# Mutants of a minibinder against a Pseudomonadota hydrolase

The target is a hydrolase from Pseudomonadota, possibly a single domain of it.

Target sequence: MVSVSSRWEHCADGTALEYFERSAGRTAPYQGVILIASALGVPARFYRAYASFMATKGFTVLSFHYRGIGLSGQQADPGLIRLAHWGSQDLDTMIGKATKIAGSSPVYLVGHSIGGQLVGLAKRAAQLSAVIFVGASFPYWSRGPLAYRLKLLSFYYCLVPIIGRLRDPFPARALGLSNADMPSRLLRDWAEWASQKEYLLSPRFHLNAKQAYSELCLPALAFEFADDHIAPQAATQKLYDSYPSLHIEVRRKPAGKPVIGHMGFFRESAGRPFWEEQLAWMANKEPVFASHSY

Starting binder sequence: SEKKEYKKAETVPYEDGDGEKHTFDVKYKIVGMVATAETIVKDADGNVVDTEKIYLEIYDNGLVDEEEEIYDANGKLIDSIVIAASDQQ

The two are predicted to dock like this:
């Protein structure tokens, strides 16, 4: 039986995060910790099937809610509910928790979509044994149909700021954008990032994280799906270029049946072959350490 | 103050995926729970590439009526989209 517990972990800024731990007890050799960094507004329960599968393989699997999602950050000062803090505080804190649970065993991060973008904001990212990207990308605008480009720009500069001004929390559920409403500031922060060529690394945002991104040196596996129109190859390449010291093995999957898209990796019926592929990679990867990381 | 008109106008430079430089002019107006917006994309020489007009009405339950019209460089309507609040339930 895979056991599940709901727990709390506090960030350095005092913000409380709700997290979930899955394990299969002592029936398999211990393999370490998998930490799931979720997509924007995706609740931890979405990853349940994936987490339970990996728990049966001897992993402790952690998932959590970023501040402003579910119960996380309900008591935080409003000024602390910012998208950058999802990386610099929330993910960083959860990497610390994962490392403590793992002891001398490996810690793997699975970064889904924005979860892969945030890794370089976490000071403790260097403590990871490897990173697995799933549909992770930096937004990349190509010269496509006029309507598509206008919709993206209008979404970033009209819809998000207008709706966010009139409603807080942002009505993401009613609009079909997410399974959870969230503080409008988070959506606005995201739209501002997406509007910039360098995305969150733009000097405009004063995150000063470019060096940390460039110095992160770990083995990485990246899953890309040709039918994922949110994370096309040009956009995933832009994310990889932001992590020049990662040793990324890219697994590009052709469009076909079953349809995978942006979310299907985590659905058991479609995702199971890729979970097995991830396991095989993790078992055979070689450690990668920059000379200064010792 | 409650019935006051909120207006915003902004010009945003951006570079597309092919490296071509553009500007995105945006202006919108909000009165109560209704908003209208106009956006204009211009190329590096300042020529209009396309224009979009947007109408939004936001209801107490968070549902939104949205109407969008997209025009080419010559002012010809090339696309329209209607998203009704009744279809969001």
């Amino acid at each position: 039986m895979v056991s599940v517990s709901s727990r709390w972990e506090h960030c350095a800024d005092g913000t409380a995060l709700e997290y979930f731990e899955r394990s299969a007890g002592r029936t398999a050799p211990y393999q370490g910790v998998i930490l799931i960094a979720s997509a924007l507004g995706v609740p931890a329960r979405f990853y349940r099937a994936y987490a339970s599968f990996m728990a049966t393989k001897g992993f402790t699997v952690l998932s959590f809610h970023y501040r402003g999602i579910g119960l996380s950050g309900q008591q935080a000062d409003p000024g602390l509910i910012r998208l950058a803090h999802w990386g610099s505080q929330d993910l960083d804190t959860m990497i610390g928790k994962a490392t403590k649970i793992a002891g001398s065993s490996p810690v793997y991060l699975v970064g889904h979509s924005i979860g892969g973008q945030l890794v370089g904001l976490a000071k403790r990212a260097a403590q990871l044994s490897a990173v697995i990207f799933v549909g992770a990308s930096f937004p990349y605008w190509s010269r496509g149909p006029l309507a598509y480009r206008l919709k993206l720009l209008s979404f970033y500069y009209c819809l998000v700021p207008i709706i966010g001004r009139l409603r807080d929390p942002f009505p993401a559920r009613a609009l079909g954008l997410s399974n959870a409403d969230m503080p409008s500031r988070l959506l606005r922060d995201w739209a501002e990032w997406a509007s910039q060529k360098e995305y969150l690394l733009s000097p405009r945002f004063h995150l000063n994280a470019k060096q940390a991104y460039s110095e992160l040196c770990l083995p990485a596996l990246a899953f890309e799906f040709a039918d994922d129109h949110i994370a096309p190859q040009a956009a995933t390449q832009k994310l990889y270029d932001s992590y020049p010291s990662l040793h990324i093995e890219v697994r590009r999957k052709p469009a076909g049946k079953p349809v995978i898209g942006h979310m299907g990796f985590f659905r058991e019926s479609a995702g199971r072959p890729f979970w097995e592929e991830q396991l095989a990679w993790m078992a055979n990867k070689e450690p990668v350490f920059a000379s200064h990381s010792y | 103050s409650e019935k006051k008109e909120y207006k915003k106008a902004e010009t945003v430079p951006y570079e597309d995926g092919d490296g071509e430089k553009h500007t995105f002019d945006v202006k919108y107006k909000i009165v109560g729970m209704v908003a209208t917006a106009e956006t204009i994309v211009k190329d590096a020489d300042g020529n209009v590439v396309d224009t979009e007009k947007i109408y939004l009405e936001i209801y107490d339950n968070g549902l939104v009526d949205e109407e969008e019209e997209i025009y080419d460089a010559n002012g010809k309507l090339i696309d329209s989209i209607v998203i009704a609040a009744s279809d969001q339930q």

All structures and binding outcomes here are computed predictions, and none is measured.

## T39N and I58V

Relative to the starting design, the T39N and I58V mutant is predicted to bind better. On binder strand 4, Val58 keeps isoleucine's packing against target Leu166 and Arg167 but loses Ile163. On strand 3, Asn39 only grazes the target, as threonine does. These contacts do not explain the gain, and neither change can be credited alone. Both carry forward.

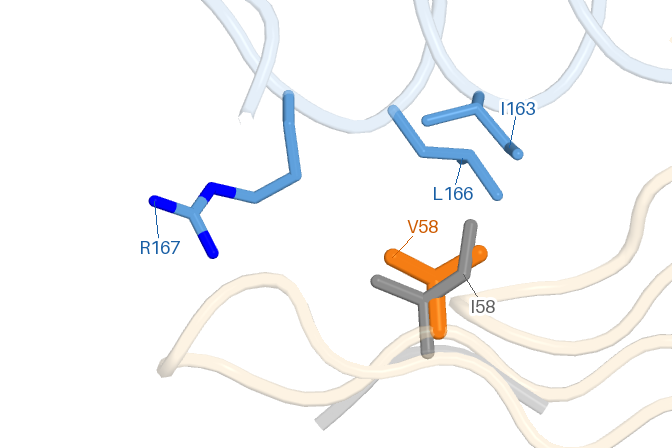
I58V beside target Ile163, Leu166 and Arg167, with the old side chain gray, the new one orange and target residues blue. In every panel, a dashed line is a polar contact in that particular model; some don't hold up in repeat predictions, and the text doesn't count them.

## G32Y

Bearing G32Y, the binder is predicted to bind far less strongly. Its loop residue Gly32 lightly brushes target Leu166, and the mutant cannot be placed reliably. The loop may need glycine's small size or backbone freedom, so Gly32 stays.

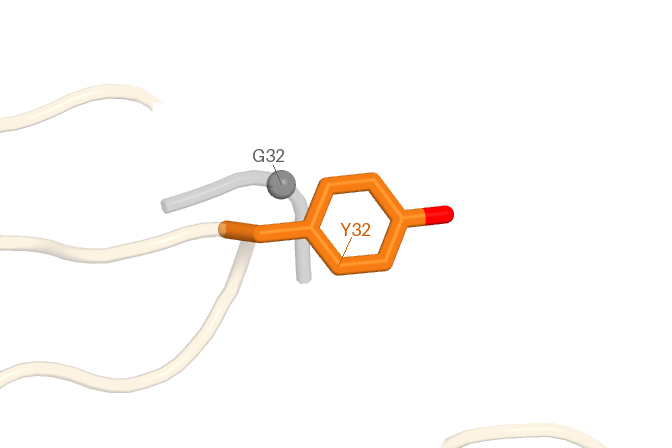
G32Y laid onto the earlier design's pose, with no target residue near enough to draw.

## Y28E

We estimate that Y28E greatly diminishes binding. Tyr28, on binder strand 2, rests against target Cys158 and Ile162, whereas the mutant has no dependable bound structure. A carboxylate is probably a poor partner for this nonpolar stretch of helix. The change is dropped.

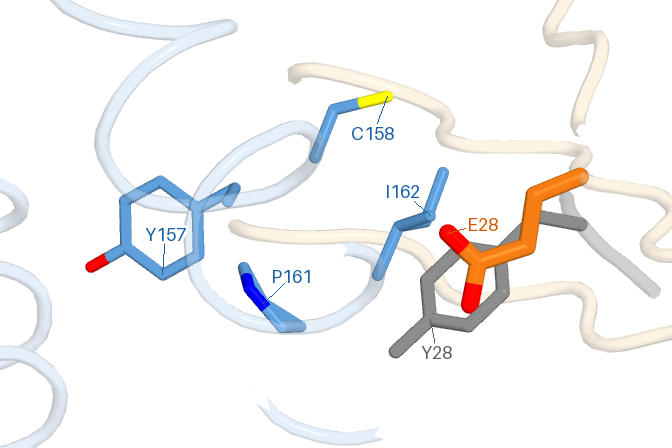
Y28E with target Tyr157, Cys158, Pro161 and Ile162.

## N61V

Relative to the best design so far, N61V is predicted to bind much worse. Binder Asn61 hardly meets target Arg167 and Ala174, so its contacts do not explain why the mutant's placement becomes uncertain. Branched valine may disfavor the shape of this loop. Asn61 stays.

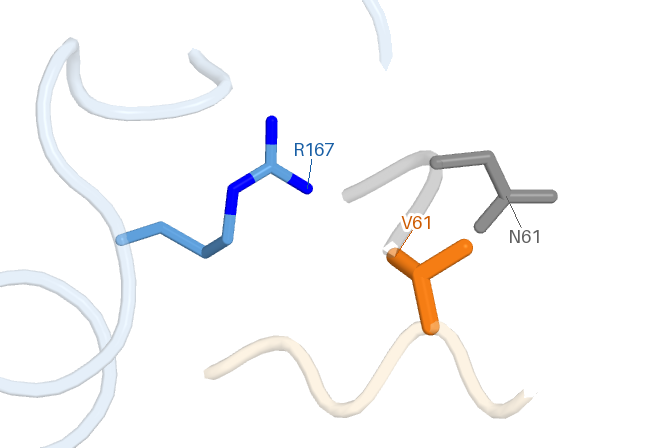
N61V laid onto the earlier design's pose, near target Arg167.

## F24Y

With F24Y, the binder is expected to bind less strongly. Either ring on binder strand 2 lies against target Leu150, Leu153, Ser154 and Tyr157, but neighboring binder Val26 loses its contact with that tyrosine. The added hydroxyl may be awkward in this largely hydrophobic patch. We keep Phe24.

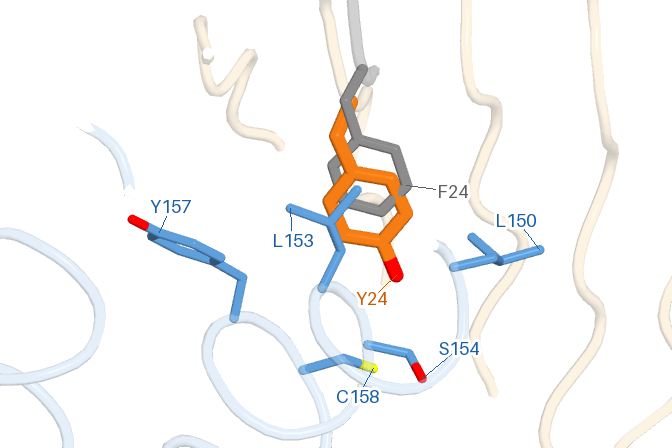
F24Y with target Leu150, Leu153, Ser154 and Tyr157.

## F24W and N39Q

We estimate that F24W with N39Q sharply diminishes binding. Binder Phe24 sits against the target helix and Asn39 skims it, but their replacements yield no trustworthy complex. The larger side chains may crowd the helix, though either could be responsible. Neither is kept.

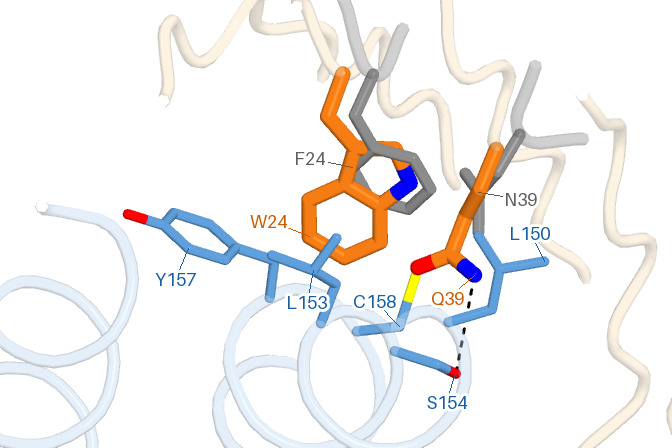
F24W and N39Q with target Leu150, Leu153, Ser154, Tyr157 and Cys158.

## Y6Q

Compared with the best design so far, Y6Q is expected to bind about the same. On binder strand 1, Tyr6 leans on target Arg165, which glutamine scarcely reaches. That packing seems to contribute little. The change is not carried forward.

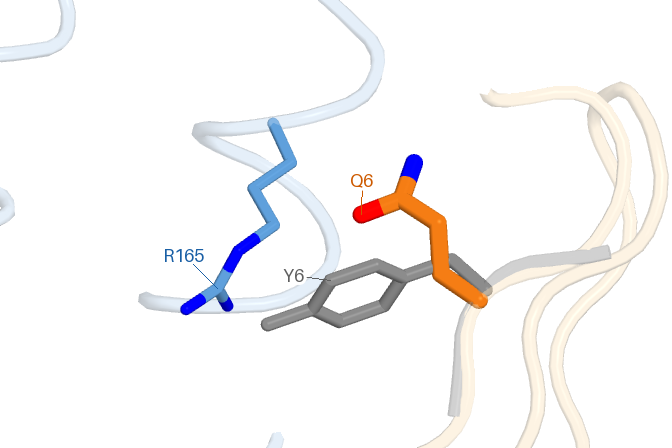
Y6Q beside target Arg165.

## G17D

Bearing G17D, the binder is predicted to bind more strongly. Its loop residue Gly17 only grazes target Arg143, while Asp17 settles against both Ser142 and Arg143. An acidic side chain plausibly suits the positive charge on this target loop. G17D carries forward.

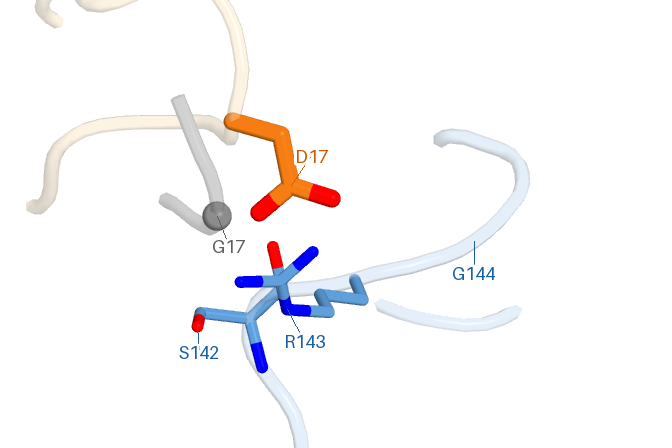
G17D with target Ser142, Arg143 and Gly144.

## D60S and E68W

By our estimate, D60S with E68W diminishes binding. Binder loop position 60 keeps its backbone hydrogen bond to target Arg167. On strand 5, Trp68 covers target Lys151, Ser154 and Leu159, where glutamate makes little contact. However, binder Asp17, Glu66 and Ile70 lose packing against target Arg143, Leu159 and Leu150, respectively. These losses may outweigh the new contacts, but the two changes cannot be separated. Both are dropped.

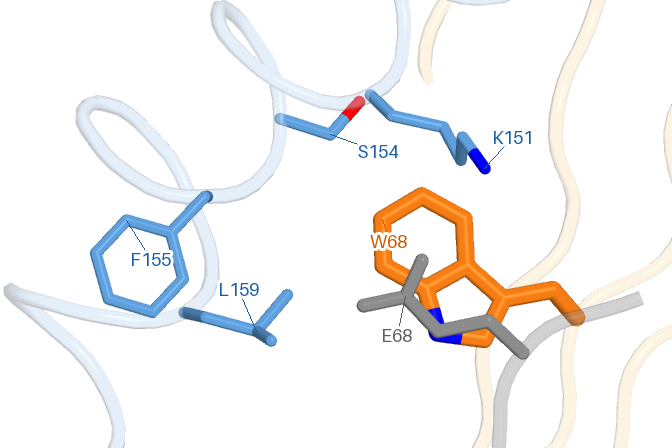
E68W with target Lys151, Ser154, Phe155 and Leu159.

## D50G

Relative to the best design so far, D50G is predicted to bind better. Asp50, on binder strand 4, presses against target Leu146, whereas glycine only skims Leu146 and Leu150. Binder Asp79 also gains contact with target Ala147. Removing a charge beside leucine may spare the cost of stripping water from it. D50G carries forward.

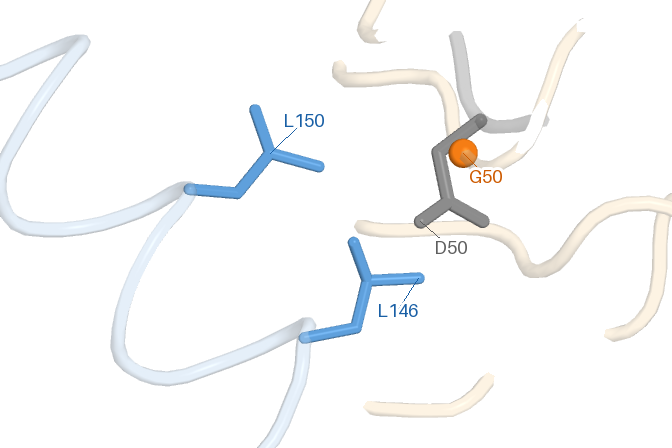
D50G with target Leu146 and Leu150.

## V58I

With V58I, the binder's predicted strength is about unchanged. Restoring isoleucine regains target Ile163 while keeping Leu166 and Arg167, so either branched side chain appears adequate. This hints that T39N matters more in the first mutant, although the surrounding sequence now differs. Val58 stays.

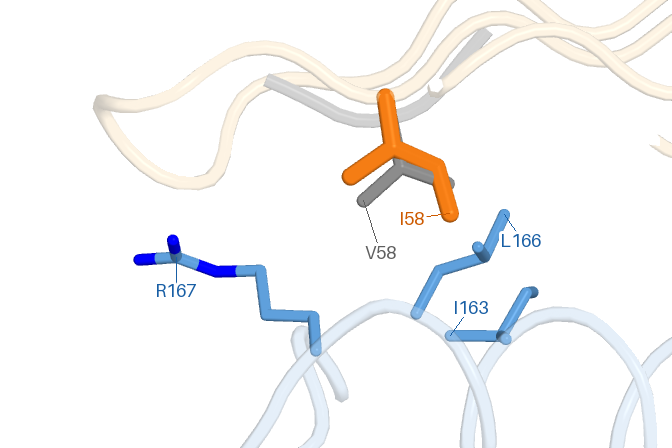
V58I with target Ile163, Leu166 and Arg167.

## Y28D and E68I

We estimate that Y28D with E68I greatly diminishes binding. Binder Tyr28 covers target Cys158 and Ile162, and Glu68 makes only glancing contacts. The mutant has no reliable placement. The resemblance to Y28E points toward the charge at position 28, but E68I may contribute. Neither is kept.

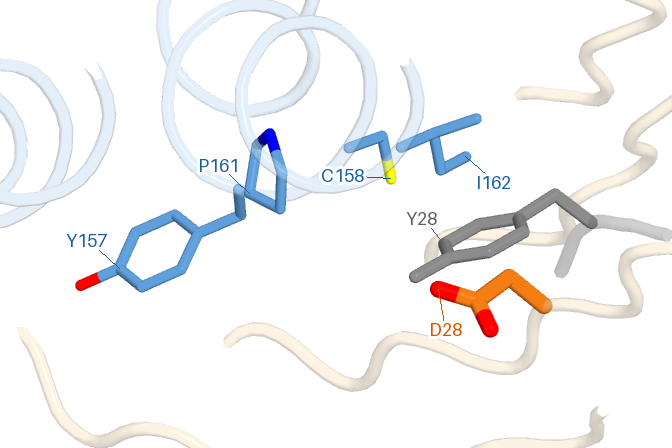
Y28D with target Tyr157, Cys158, Pro161 and Ile162.

## E52M

Against the best design so far, E52M is expected to bind about the same. On binder strand 4, Glu52 hydrogen-bonds to target Ser154, while methionine instead lies along Leu150, Lys151 and Ser154. The added packing may offset the lost bond. Glu52 stays.

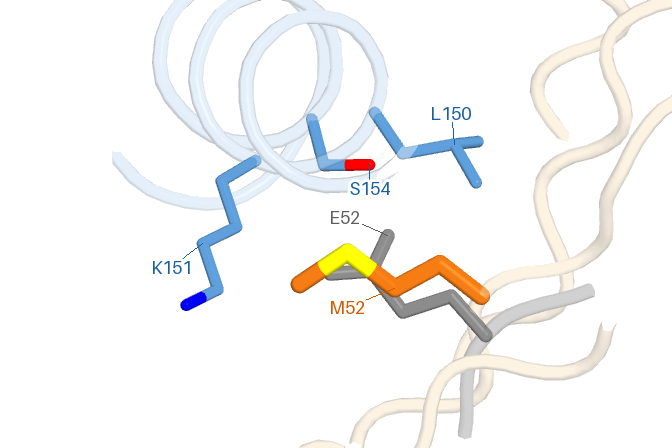
E52M with target Leu150, Lys151 and Ser154.

## Y28R

Bearing Y28R, the binder is predicted to bind far less strongly. Arginine still meets target Ile162 and adds a hydrogen bond to the Tyr157 backbone, but gives up tyrosine's contact with Cys158. Taken with the acidic mutants, this suggests that charge of either sign is a poor substitute for the ring. We keep Tyr28.

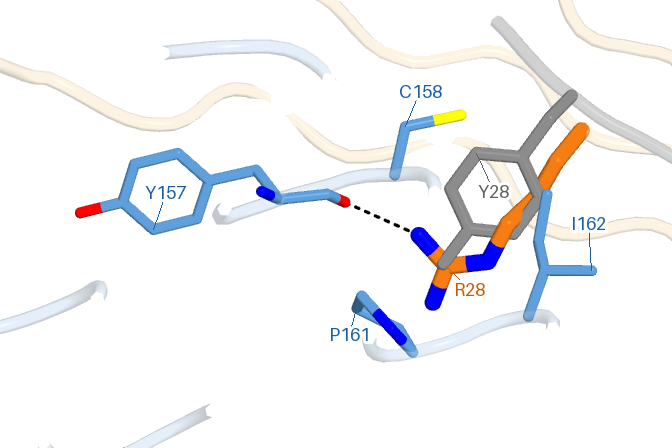
Y28R with target Tyr157, Cys158, Pro161 and Ile162.

## A37Q

Our estimate is that A37Q sharply diminishes binding. Ala37, on binder strand 3, just brushes target Cys158, while glutamine extends to Ile162. The new contact likely forces a larger, polar group into a tight, nonpolar space. The change is dropped.

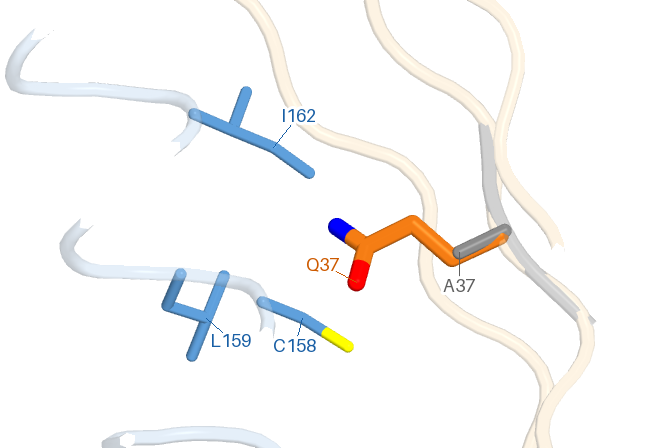
A37Q with target Cys158, Leu159 and Ile162.

## N39S

Relative to the best design so far, N39S is predicted to bind about the same. Binder Asn39 grazes target Ser154 and Cys158, and serine sits just as lightly by Leu150 and Ser154. Either small polar residue seems acceptable. Asn39 stays.

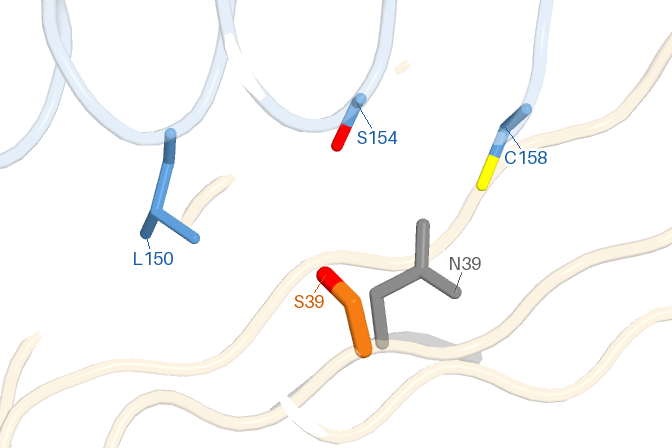
N39S with target Leu150, Ser154 and Cys158.

## Y14L

With Y14L, the binder is expected to bind more strongly. On binder strand 1, leucine keeps tyrosine's packing against target Trp141 and Leu153. Adjacent Glu15 gains backbone hydrogen bonds to target Tyr140 and Trp141 and contact with Lys197, while binder Asp17 loses side-chain hydrogen bonds to target Tyr140 and Ser142. The smaller residue may let the strand settle against the target loop. Y14L is kept.

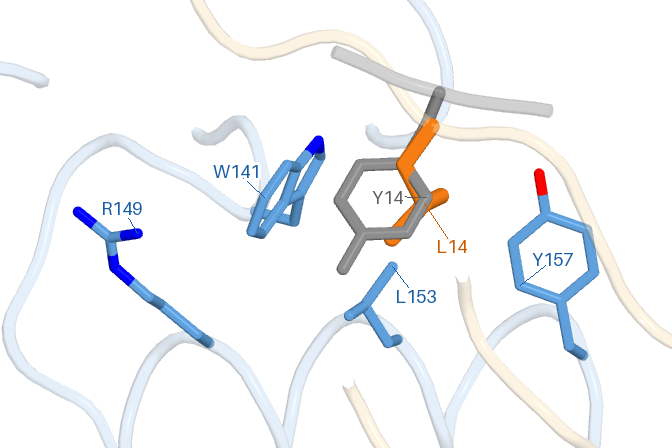
Y14L with target Trp141, Arg149, Leu153 and Tyr157.

## Y14L, G17D, T39N, D50G and I58V together

The best design overall carries these five changes and is predicted to bind far better than the start, with a confidently modelled interface.

Final binder sequence: SEKKEYKKAETVPLEDDDGEKHTFDVKYKIVGMVATAENIVKDADGNVVGTEKIYLEVYDNGLVDEEEEIYDANGKLIDSIVIAASDQQ

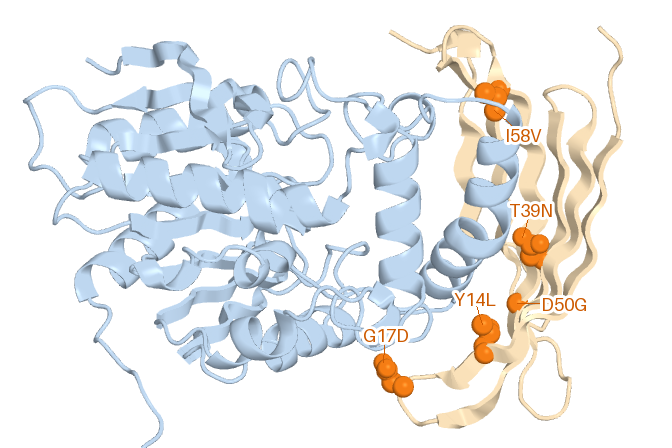
The final complex, with the target pale blue, the binder pale orange and side chains that differ from the start as orange spheres.

The predictions favor a binder sheet that lays nonpolar side chains along the target's helical surface from Leu146 to Leu166. At its center, they prefer phenylalanine at binder position 24, against target Leu153 and Tyr157, and tyrosine at 28, against target Cys158 and Ile162. Valine or isoleucine serves at 58. Near the target's Tyr140 to Arg143 loop, they favor binder Leu14 for packing and Asp17, which forms a salt bridge with target Arg143 in the final model.

Small residues are preferred at binder positions 32, 37 and 50, and asparagine at 61, even though they make little contact. Positions 6, 39 and 52 each tolerate an alternative. The predictions argue against charge at 28, an added hydroxyl at 24, glutamine at 37, aspartate at 50, and bulky or branched replacements for the binder's loop residues Gly32 and Asn61.